Substitutions in an antibody Fv directed at a Dabb family protein

The target was a Dabb family protein from Bacteroidota, or possibly one domain of it, with the sequence: MSKRILIVILCILSYSCSTTTKPETPVQTPKLQHVVLIQYKDSVTSEEFKAIAQGAQTLKEIEGVHNLQYTTNVSPEGLNKGYTHSLTLYFENETDRDEVYLPHPIHQAFVKLFVPFTSDVLVYDYWEE

Its site combined a helical surface with neighboring loops and a strand. The starting Fv was: VH: DVQLVESGGGLVQPGGSLRLSCTVSGITFRNYYDTWVRQAPGKGLEYIGYINNGGSTNYADSVKGRFTISKDTSKNTVYLQMNSLRAEDTAVYYCARYSWAGADEALWGQGTLVTVSS VL: DIQMTQSPSTLSASVGDRVTITCQSSQNNKYLLYVSWYQQKPGKAPKLLIYWDTYLKSGVPSRFSGSGSGTEFTLTISSLQPDDFATYYCAGQYYSRPITFGQGTKLEIK

This is the structural model for those sequences.
Amino acid sequence: MSKRILIVILCILSYSCSTTTKPETPVQTPKLQHVVLIQYKDSVTSEEFKAIAQGAQTLKEIEGVHNLQYTTNVSPEGLNKGYTHSLTLYFENETDRDEVYLPHPIHQAFVKLFVPFTSDVLVYDYWEE
Amino acid sequence: DVQLVESGGGLVQPGGSLRLSCTVSGITFRNYYDTWVRQAPGKGLEYIGYINNGGSTNYADSVKGRFTISKDTSKNTVYLQMNSLRAEDTAVYYCARYSWAGADEALWGQGTLVTVSS
Amino acid sequence: DIQMTQSPSTLSASVGDRVTITCQSSQNNKYLLYVSWYQQKPGKAPKLLIYWDTYLKSGVPSRFSGSGSGTEFTLTISSLQPDDFATYYCAGQYYSRPITFGQGTKLEIK
Repeated sequence: MSKRILIVILCILSYSCSTTTKPETPVQTPKLQHVVLIQYKDSVTSEEFKAIAQGAQTLKEIEGVHNLQYTTNVSPEGLNKGYTHSLTLYFENETDRDEVYLPHPIHQAFVKLFVPFTSDVLVYDYWEE
Repeated sequence: DVQLVESGGGLVQPGGSLRLSCTVSGITFRNYYDTWVRQAPGKGLEYIGYINNGGSTNYADSVKGRFTISKDTSKNTVYLQMNSLRAEDTAVYYCARYSWAGADEALWGQGTLVTVSS
Repeated sequence: DIQMTQSPSTLSASVGDRVTITCQSSQNNKYLLYVSWYQQKPGKAPKLLIYWDTYLKSGVPSRFSGSGSGTEFTLTISSLQPDDFATYYCAGQYYSRPITFGQGTKLEIK
């Protein structure tokens, strides 16, 4: 067996190894994180806060909504800038946000319920790394 | 006691230009939209465009490319630059300020008349 | 884009009457449309009455109410008062700001 035959065999094996390097590890699609920071008007009552919190929980009923949290800001650093509450959740993809969540009647009802009581809202969407 | 006062209206020839001002006095909201709306004589209300707190703008198709909204936050003033004016631009021009969330903070000026005529 | 169609264009009524004005959107957009209602008297700026479909603006009498959903919305005045004779506009709003107006309904004394 000459060096040329060995090289051909090695190239065949190397090429076969290259062609069998199919993506065996699934590429995980990053999750789309949806973060809403909320500043409420000073005039909002305990009853209104309770109704808003109950309304926020209804968002769990929307297909494609994951890990819904509606909570208060507990940061001690003095940097909250008046954002006392947050609403967070994630989607598998943009379609679940854009075609399912945003136009959903439950989401529309929640927006109508809480946004008029706010003085500011910041929305920050990002892809999970 | 928040007031919006429009100024700069008047008579202008077709093809001319005019700049309207809207000065806001009183409490300033952190997040707001300043909107221009016009009303031709005997007609209904027509949205023109807006500028938000961050300077982003949007325009109705009827004025896009001819009208520009800008602001000077140090003077609490919003501008409507109107170019290539046409007879159909004859209207009372209102400015209005909306907070991002609260509609009970929708404030309207009393309007300024623009007449486009030869 | 979205068009708002009001009806009727003119309405004659007497003090004490219940009146209803309707507004229909051409379609839901990708983000659901909300409706506001304005009152305008001659020579005056429009005055906001109702926002986010059903919320009454502070200082507006409780005889005014808004209702509706989807593509059909109504303004109701439960017992018409002399001060209510005016022109009324619906507006399609994106969040708090109007983006399109109906053509108006003139409410006249019978």

Numbering is sequential along each chain; binder residues are marked heavy or light. Initially, the light chain covered target Q108, V111, K112, V115 and P116, while the heavy chain met target K41, V115, T118, D120 and V121. All structures were modeled, and all binding outcomes were predictions rather than measurements. Each candidate was built on and compared with the best design so far, called the reference.

Candidate 1 carried heavy A101P+A103G and light Y55H. Heavy A101 had rested against target V115 and T118; light Y55 had contacted target P116 and hydrogen-bonded to the K112 backbone. For predicted binding, the combination was beneficial, and it became the reference. Heavy P101 lay against target V115, D120 and V121, while light H55 kept only the P116 contact. Light L32 and L33 gained contacts with target K112, although light Y34 and heavy W100 lost some of theirs. Proline may have stiffened CDR-H3 while adding nonpolar surface.

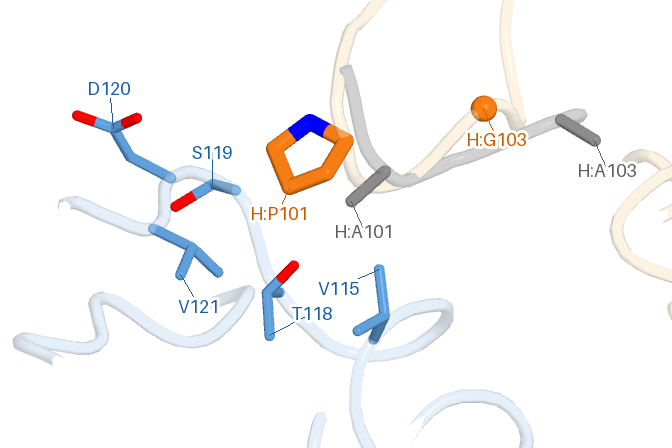
Heavy A101P+A103G, with old side chains in gray, new ones in orange, and target V115 and T118 through V121 in blue. Each close-up shows one of several predicted models, with close polar atoms joined by dashes; the text follows the consensus of the predictions, so the two can differ.

Candidate 2 carried heavy R30S+P101S+G102S. Heavy R30 had hydrogen-bonded to target Q39 and K81, the proline had covered target V115, D120 and V121, and the glycine had made only glancing contact. In the model, this Fv bound far worse. It shifted, no new serine made firm contact, and the salt bridge from heavy D104 to target K41 disappeared, suggesting a poorly seated CDR-H3.

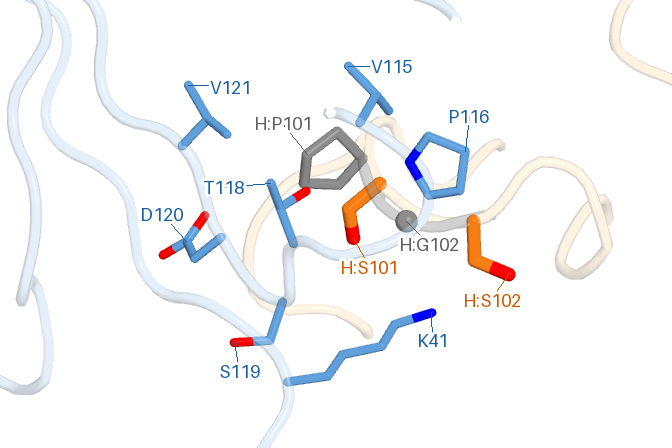
Heavy P101S+G102S with target K41, V115, D120 and V121.

Candidate 3 combined heavy D104R with light L32Y+Y34G+Y51D. Heavy D104 had paired with target K41, light L32 had covered target Q108, V111 and K112, and both original tyrosines had grazed the target. Taken as a set, these appeared to disfavor predicted binding strongly. The pose moved, and the altered light positions made no lasting contact. Heavy R104 lay against target K41, probably replacing attraction with repulsion.

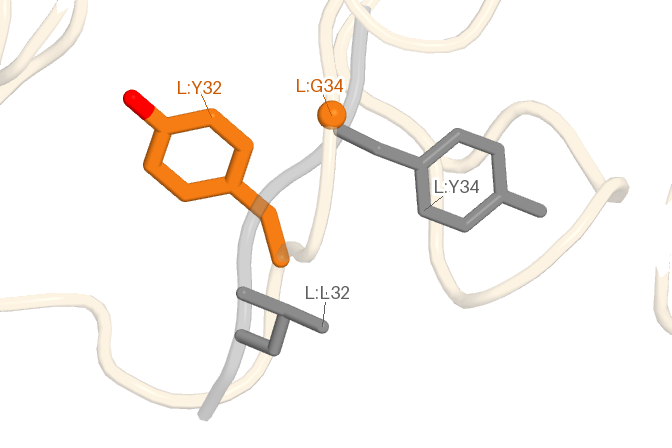
Light L32Y+Y34G, with the old binder superposed on the new pose.

Candidate 4 joined heavy R30S+P101S+G102S, whose original contacts were as in candidate 2, to light R97S, at a noncontacting position. The interface was predicted to become weaker. Heavy S101 only brushed target V115 and T118, again suggesting lost proline packing, though heavy N31 gained packing against target D120.

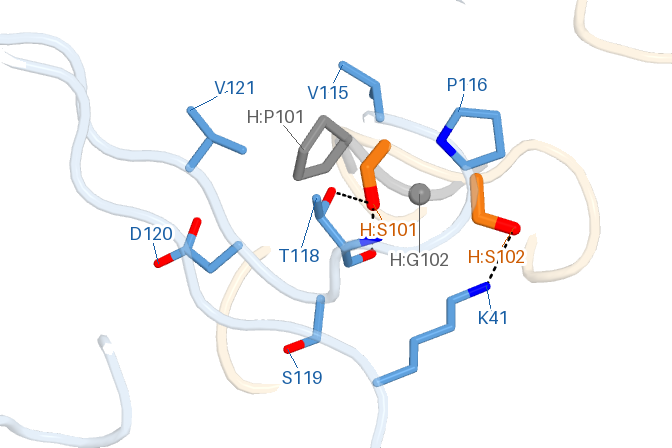
Heavy P101S+G102S with target K41, V115, T118 and D120.

Candidate 5 carried heavy G102S and light K30R+Y51H, replacing residues that had only skimmed the target. For modeled binding, the set was harmful. Light L32 lost its hold on target Q108, V111 and K112, which may have outweighed a new contact between light Y95 and target L102.

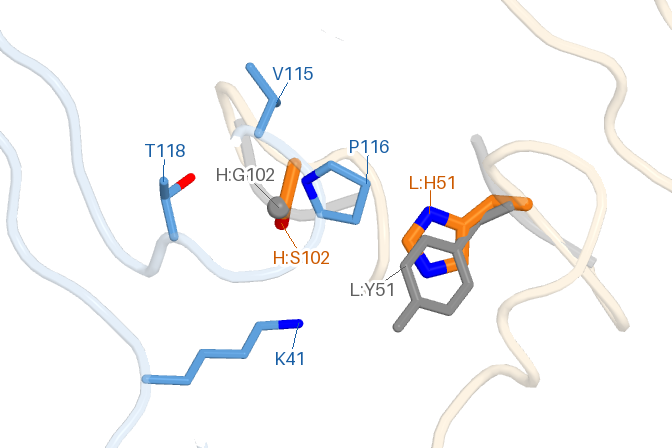
Heavy G102S and light Y51H with target K41, V115, P116 and T118.

Candidate 6 carried light N29S+T54I+R97Q. Only light N29 had touched the target, faintly, at P103 and Q108. With these in place, the modeled Fv plausibly bound better, and it became the reference. No new residue made steady contact, but heavy G102 formed a backbone hydrogen bond with target T118 and heavy N31 settled against target D120. The benefit may therefore have been indirect.

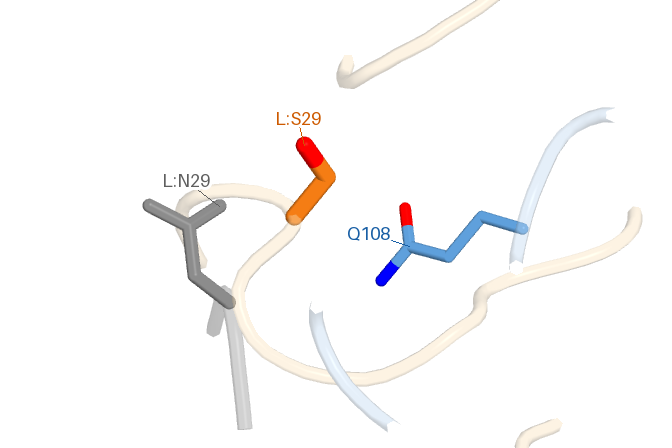
Light N29S with target Q108.

Candidate 7 combined heavy N53D+G102A with light S96G. Only heavy G102 had engaged the target, through its bond to T118. Together, these appeared roughly neutral for predicted binding. In a shifted pose, that bond was lost along with some packing, while heavy A102 and light Y51 met target P116, perhaps in compensation.

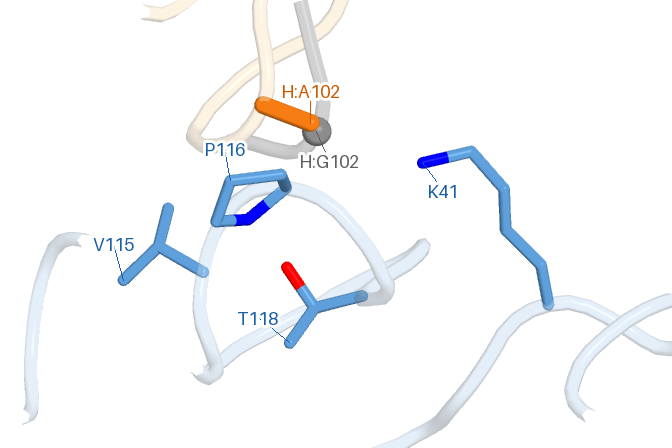
Heavy G102A with target K41, V115, P116 and T118.

Candidate 8 carried heavy Y33Q+N53D+G102A; again, only the glycine had made contact. The interface was expected to become neither stronger nor weaker. The bond to target T118 once more gave way to packing against P116, suggesting that a methyl group could be accommodated here.

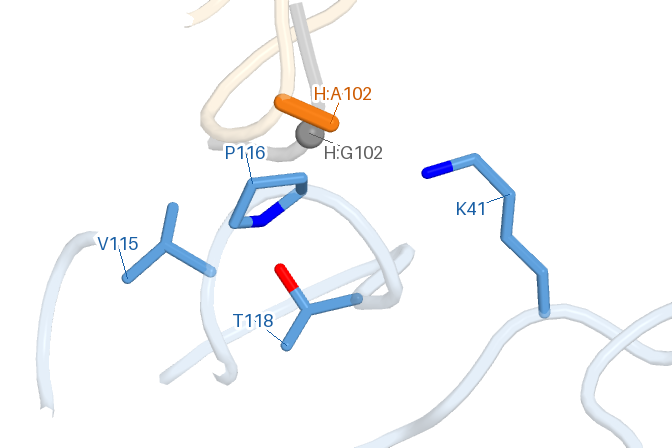
Heavy G102A beside target P116 and T118.

Candidate 9 carried heavy R30S+G102A and light L32Y. In this reference, heavy R30 formed a salt bridge with target D120, heavy G102 bonded to target T118, and light L32 covered target Q108, V111 and K112. For computed binding, the set was inconsequential. The bridge and bond vanished, and light Y32 retained target Q108 and V111. New packing against target P116 and L102 may have offset the losses.

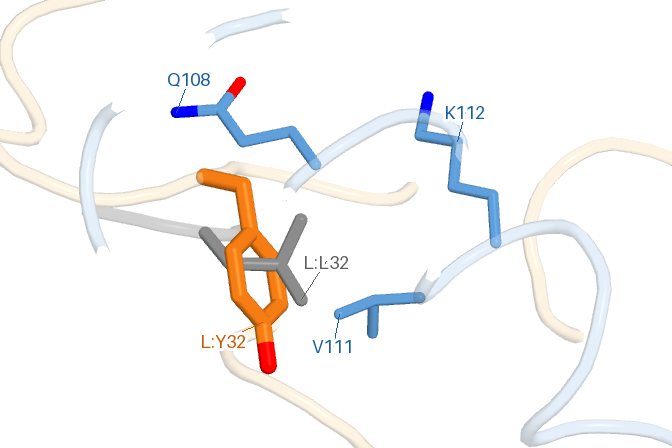
Light L32Y with target Q108, V111 and K112.

Candidate 10 combined heavy W100F+P101G+G102A with light L32I. Heavy W100 had grazed target S119, its two neighbors had held target V115, T118, D120 and V121, and the leucine had lain on the helical surface. The modeled Fv plausibly bound worse. Light I32 preserved the leucine's contacts, but the proline packing and T118 bond were gone. Heavy G101 bonded through its backbone to target K41, yet probably left the loop more flexible.

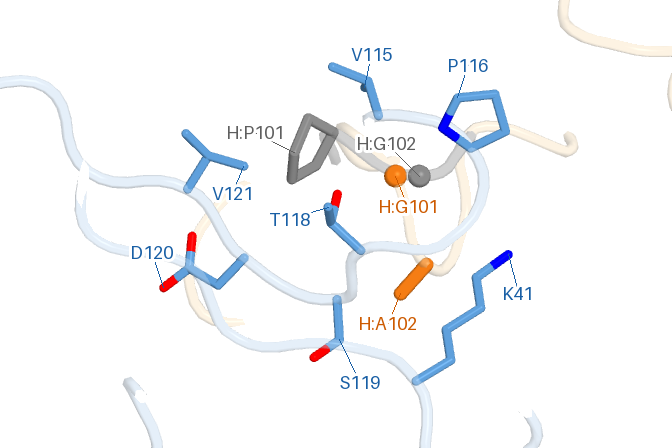
Heavy P101G+G102A with target K41, V115, T118 and V121.

Candidate 11 carried heavy P101S and light L32Y+S96G. The proline had covered target V115, D120 and V121, and the leucine target Q108, V111 and K112; light S96 had no partner. Jointly, these appeared to disfavor predicted binding. Heavy S101 hydrogen-bonded to target D120 and V121, but light Y32 only grazed target Q108, and the bond to target T118 was lost. The new polar contacts apparently could not compensate.

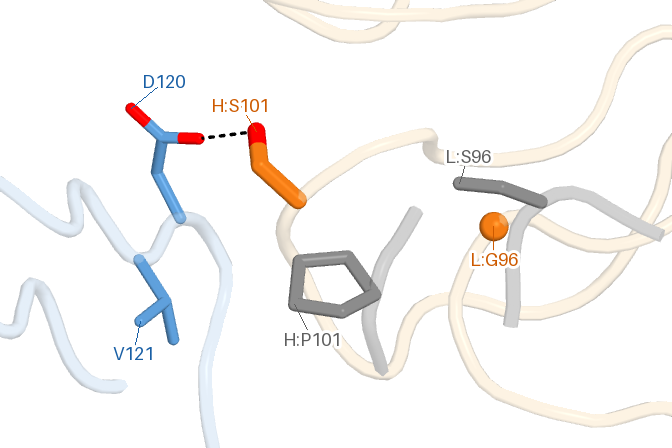
Heavy P101S and light S96G with target D120 and V121, the old binder superposed on the new pose.

Candidate 12 combined heavy R30S+P101S with light Y31K+Y95E. Both heavy residues had engaged target D120, the proline also V115 and V121, while the tyrosines had made little or no contact. The interface was predicted to weaken. Heavy S101 touched target V115 and bonded to T118, and heavy W100 took up target D120 and V121. Losing the proline ring was again a plausible cause.

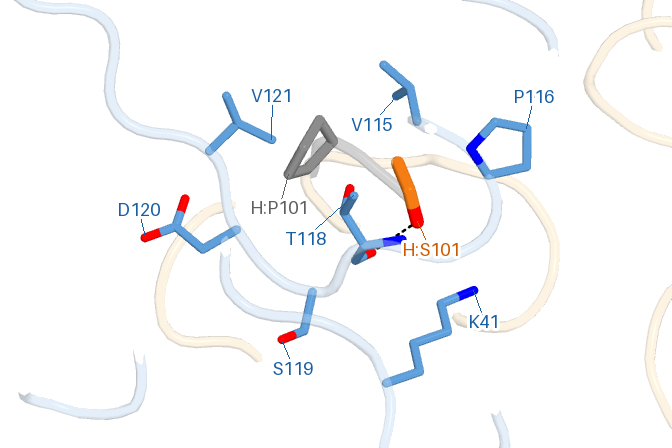
Heavy P101S with target V115, T118, D120 and V121.

Candidate 13 carried heavy N53D+W100F and light Y95L+S96G. Only heavy W100 had reached the target, brushing S119. For predicted binding, the set was beneficial, and it became the reference. Heavy F100 still brushed target S119, and heavy G102 lost its bond to target T118. The contacts did not explain the gain.

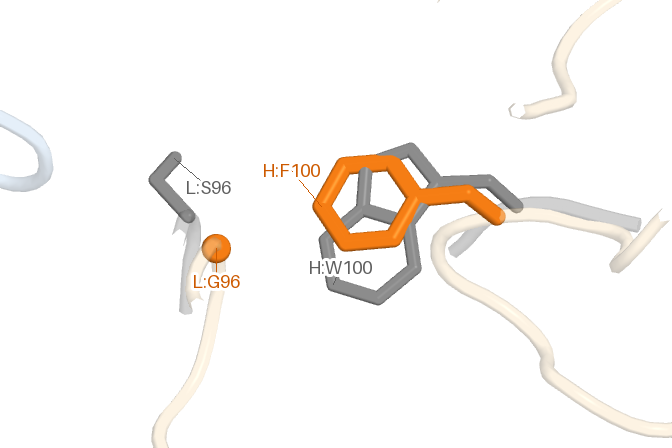
Heavy W100F and light S96G, with the old binder superposed on the new pose.

Candidate 14 carried heavy R30E and light N28D+G96A. Only heavy R30 had a partner, target D120. The modeled Fv plausibly bound about the same. None of the new residues made stable contact, so that salt bridge seemed dispensable, consistent with candidate 9.

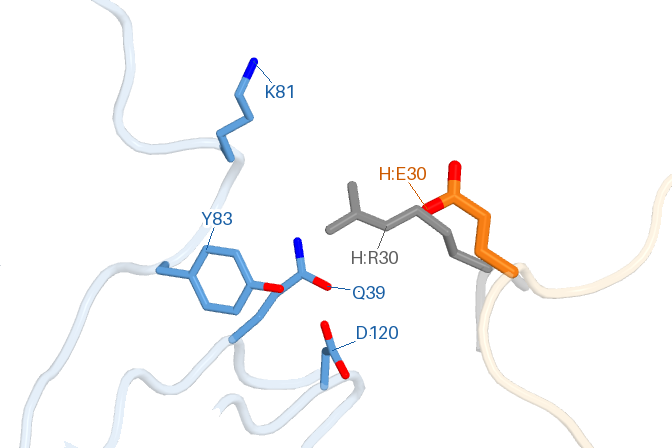
Heavy R30E with target Q39, K81, Y83 and D120.

Candidate 15 combined heavy P101Q+G102F with light L32Y. The proline had covered target V115, D120 and V121, the glycine had skimmed the nearby surface, and the leucine had held target Q108, V111 and K112. Together, these appeared to disfavor predicted binding strongly. No reliable pose emerged, so contacts could not be assigned; lost proline packing and crowding by phenylalanine were possible causes.

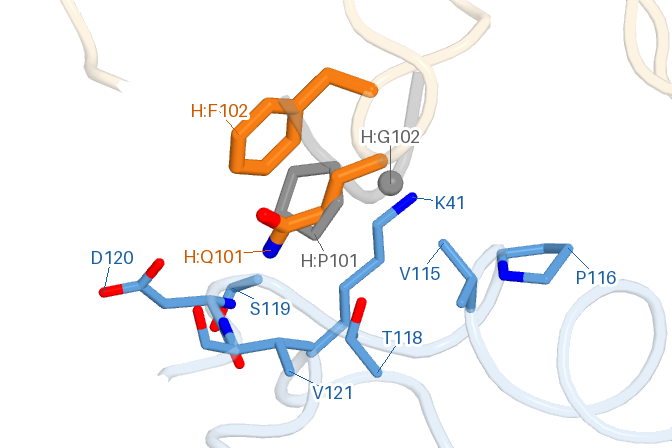
Heavy P101Q+G102F with target V115, P116, T118 and D120.

Candidate 16 carried heavy N31D and light L32I+D53P+Y94Q. Heavy N31 had hydrogen-bonded to target S119 and D120. Light L32 and D53 had both engaged target K112, the latter by a salt bridge, while light Y94 had no partner. The interface was predicted to become far weaker, and the Fv could not be placed with confidence. An acid beside target D120 may have been repelled, and proline could not balance the charge of target K112.

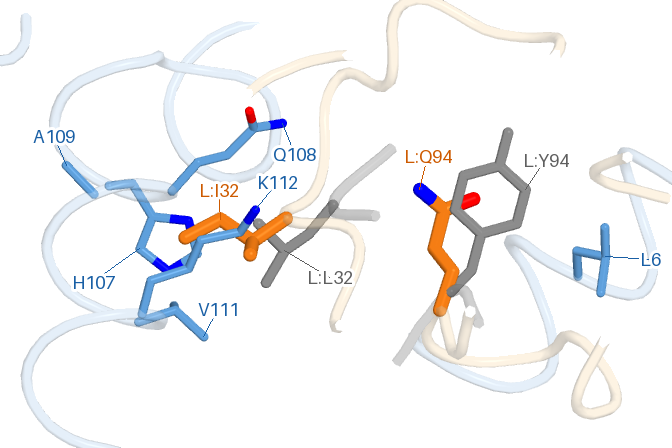
Light L32I+Y94Q superposed on the earlier design's pose, with target Q108, V111 and K112.

Candidate 17 carried light Y34F+Y94N+L95G. Only light Y34 had touched the target, faintly, at K112. For modeled binding, the set was harmful. Contacts were unchanged and offered no explanation, although smaller side chains may have supported CDR-L3 less well.

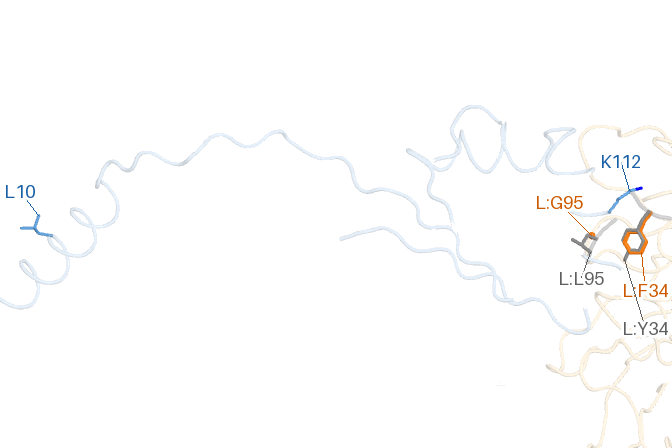
Light Y34F+L95G with target L10 and K112.

The best design was candidate 13, which had a confidently modeled interface and was predicted to bind far better than the start. It carried heavy N53D+W100F+A101P+A103G and light N29S+T54I+Y55H+Y95L+S96G+R97Q, giving: VH: DVQLVESGGGLVQPGGSLRLSCTVSGITFRNYYDTWVRQAPGKGLEYIGYINDGGSTNYADSVKGRFTISKDTSKNTVYLQMNSLRAEDTAVYYCARYSFPGGDEALWGQGTLVTVSS VL: DIQMTQSPSTLSASVGDRVTITCQSSQNSKYLLYVSWYQQKPGKAPKLLIYWDIHLKSGVPSRFSGSGSGTEFTLTISSLQPDDFATYYCAGQYLGQPITFGQGTKLEIK

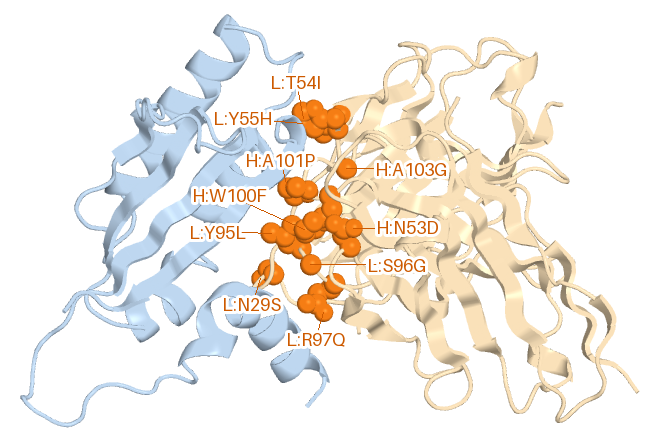
The final complex, with the target in pale blue, the binder in pale orange and substituted side chains as orange spheres.

Overall, the predictions favored proline at heavy 101 against target V115, D120 and V121, followed by glycine or alanine. On the helical surface they favored nonpolar packing from light L32 and from light W52, which was never varied and covered target V111, K112, V115 and P116; light H55 met target P116 and F117. The favored designs also kept acids at heavy 104 and light 53, opposite target K41 and K112, and a neutral hydrogen-bonding amide at heavy 31 beside target D120. Heavy 30 tolerated change.

The predictions disfavored every candidate that replaced heavy P101, put serine or phenylalanine at heavy 102, removed either acid or that amide, or replaced light Y51 or Y94. Because substitutions always came in groups, these preferences for single positions remain inferences.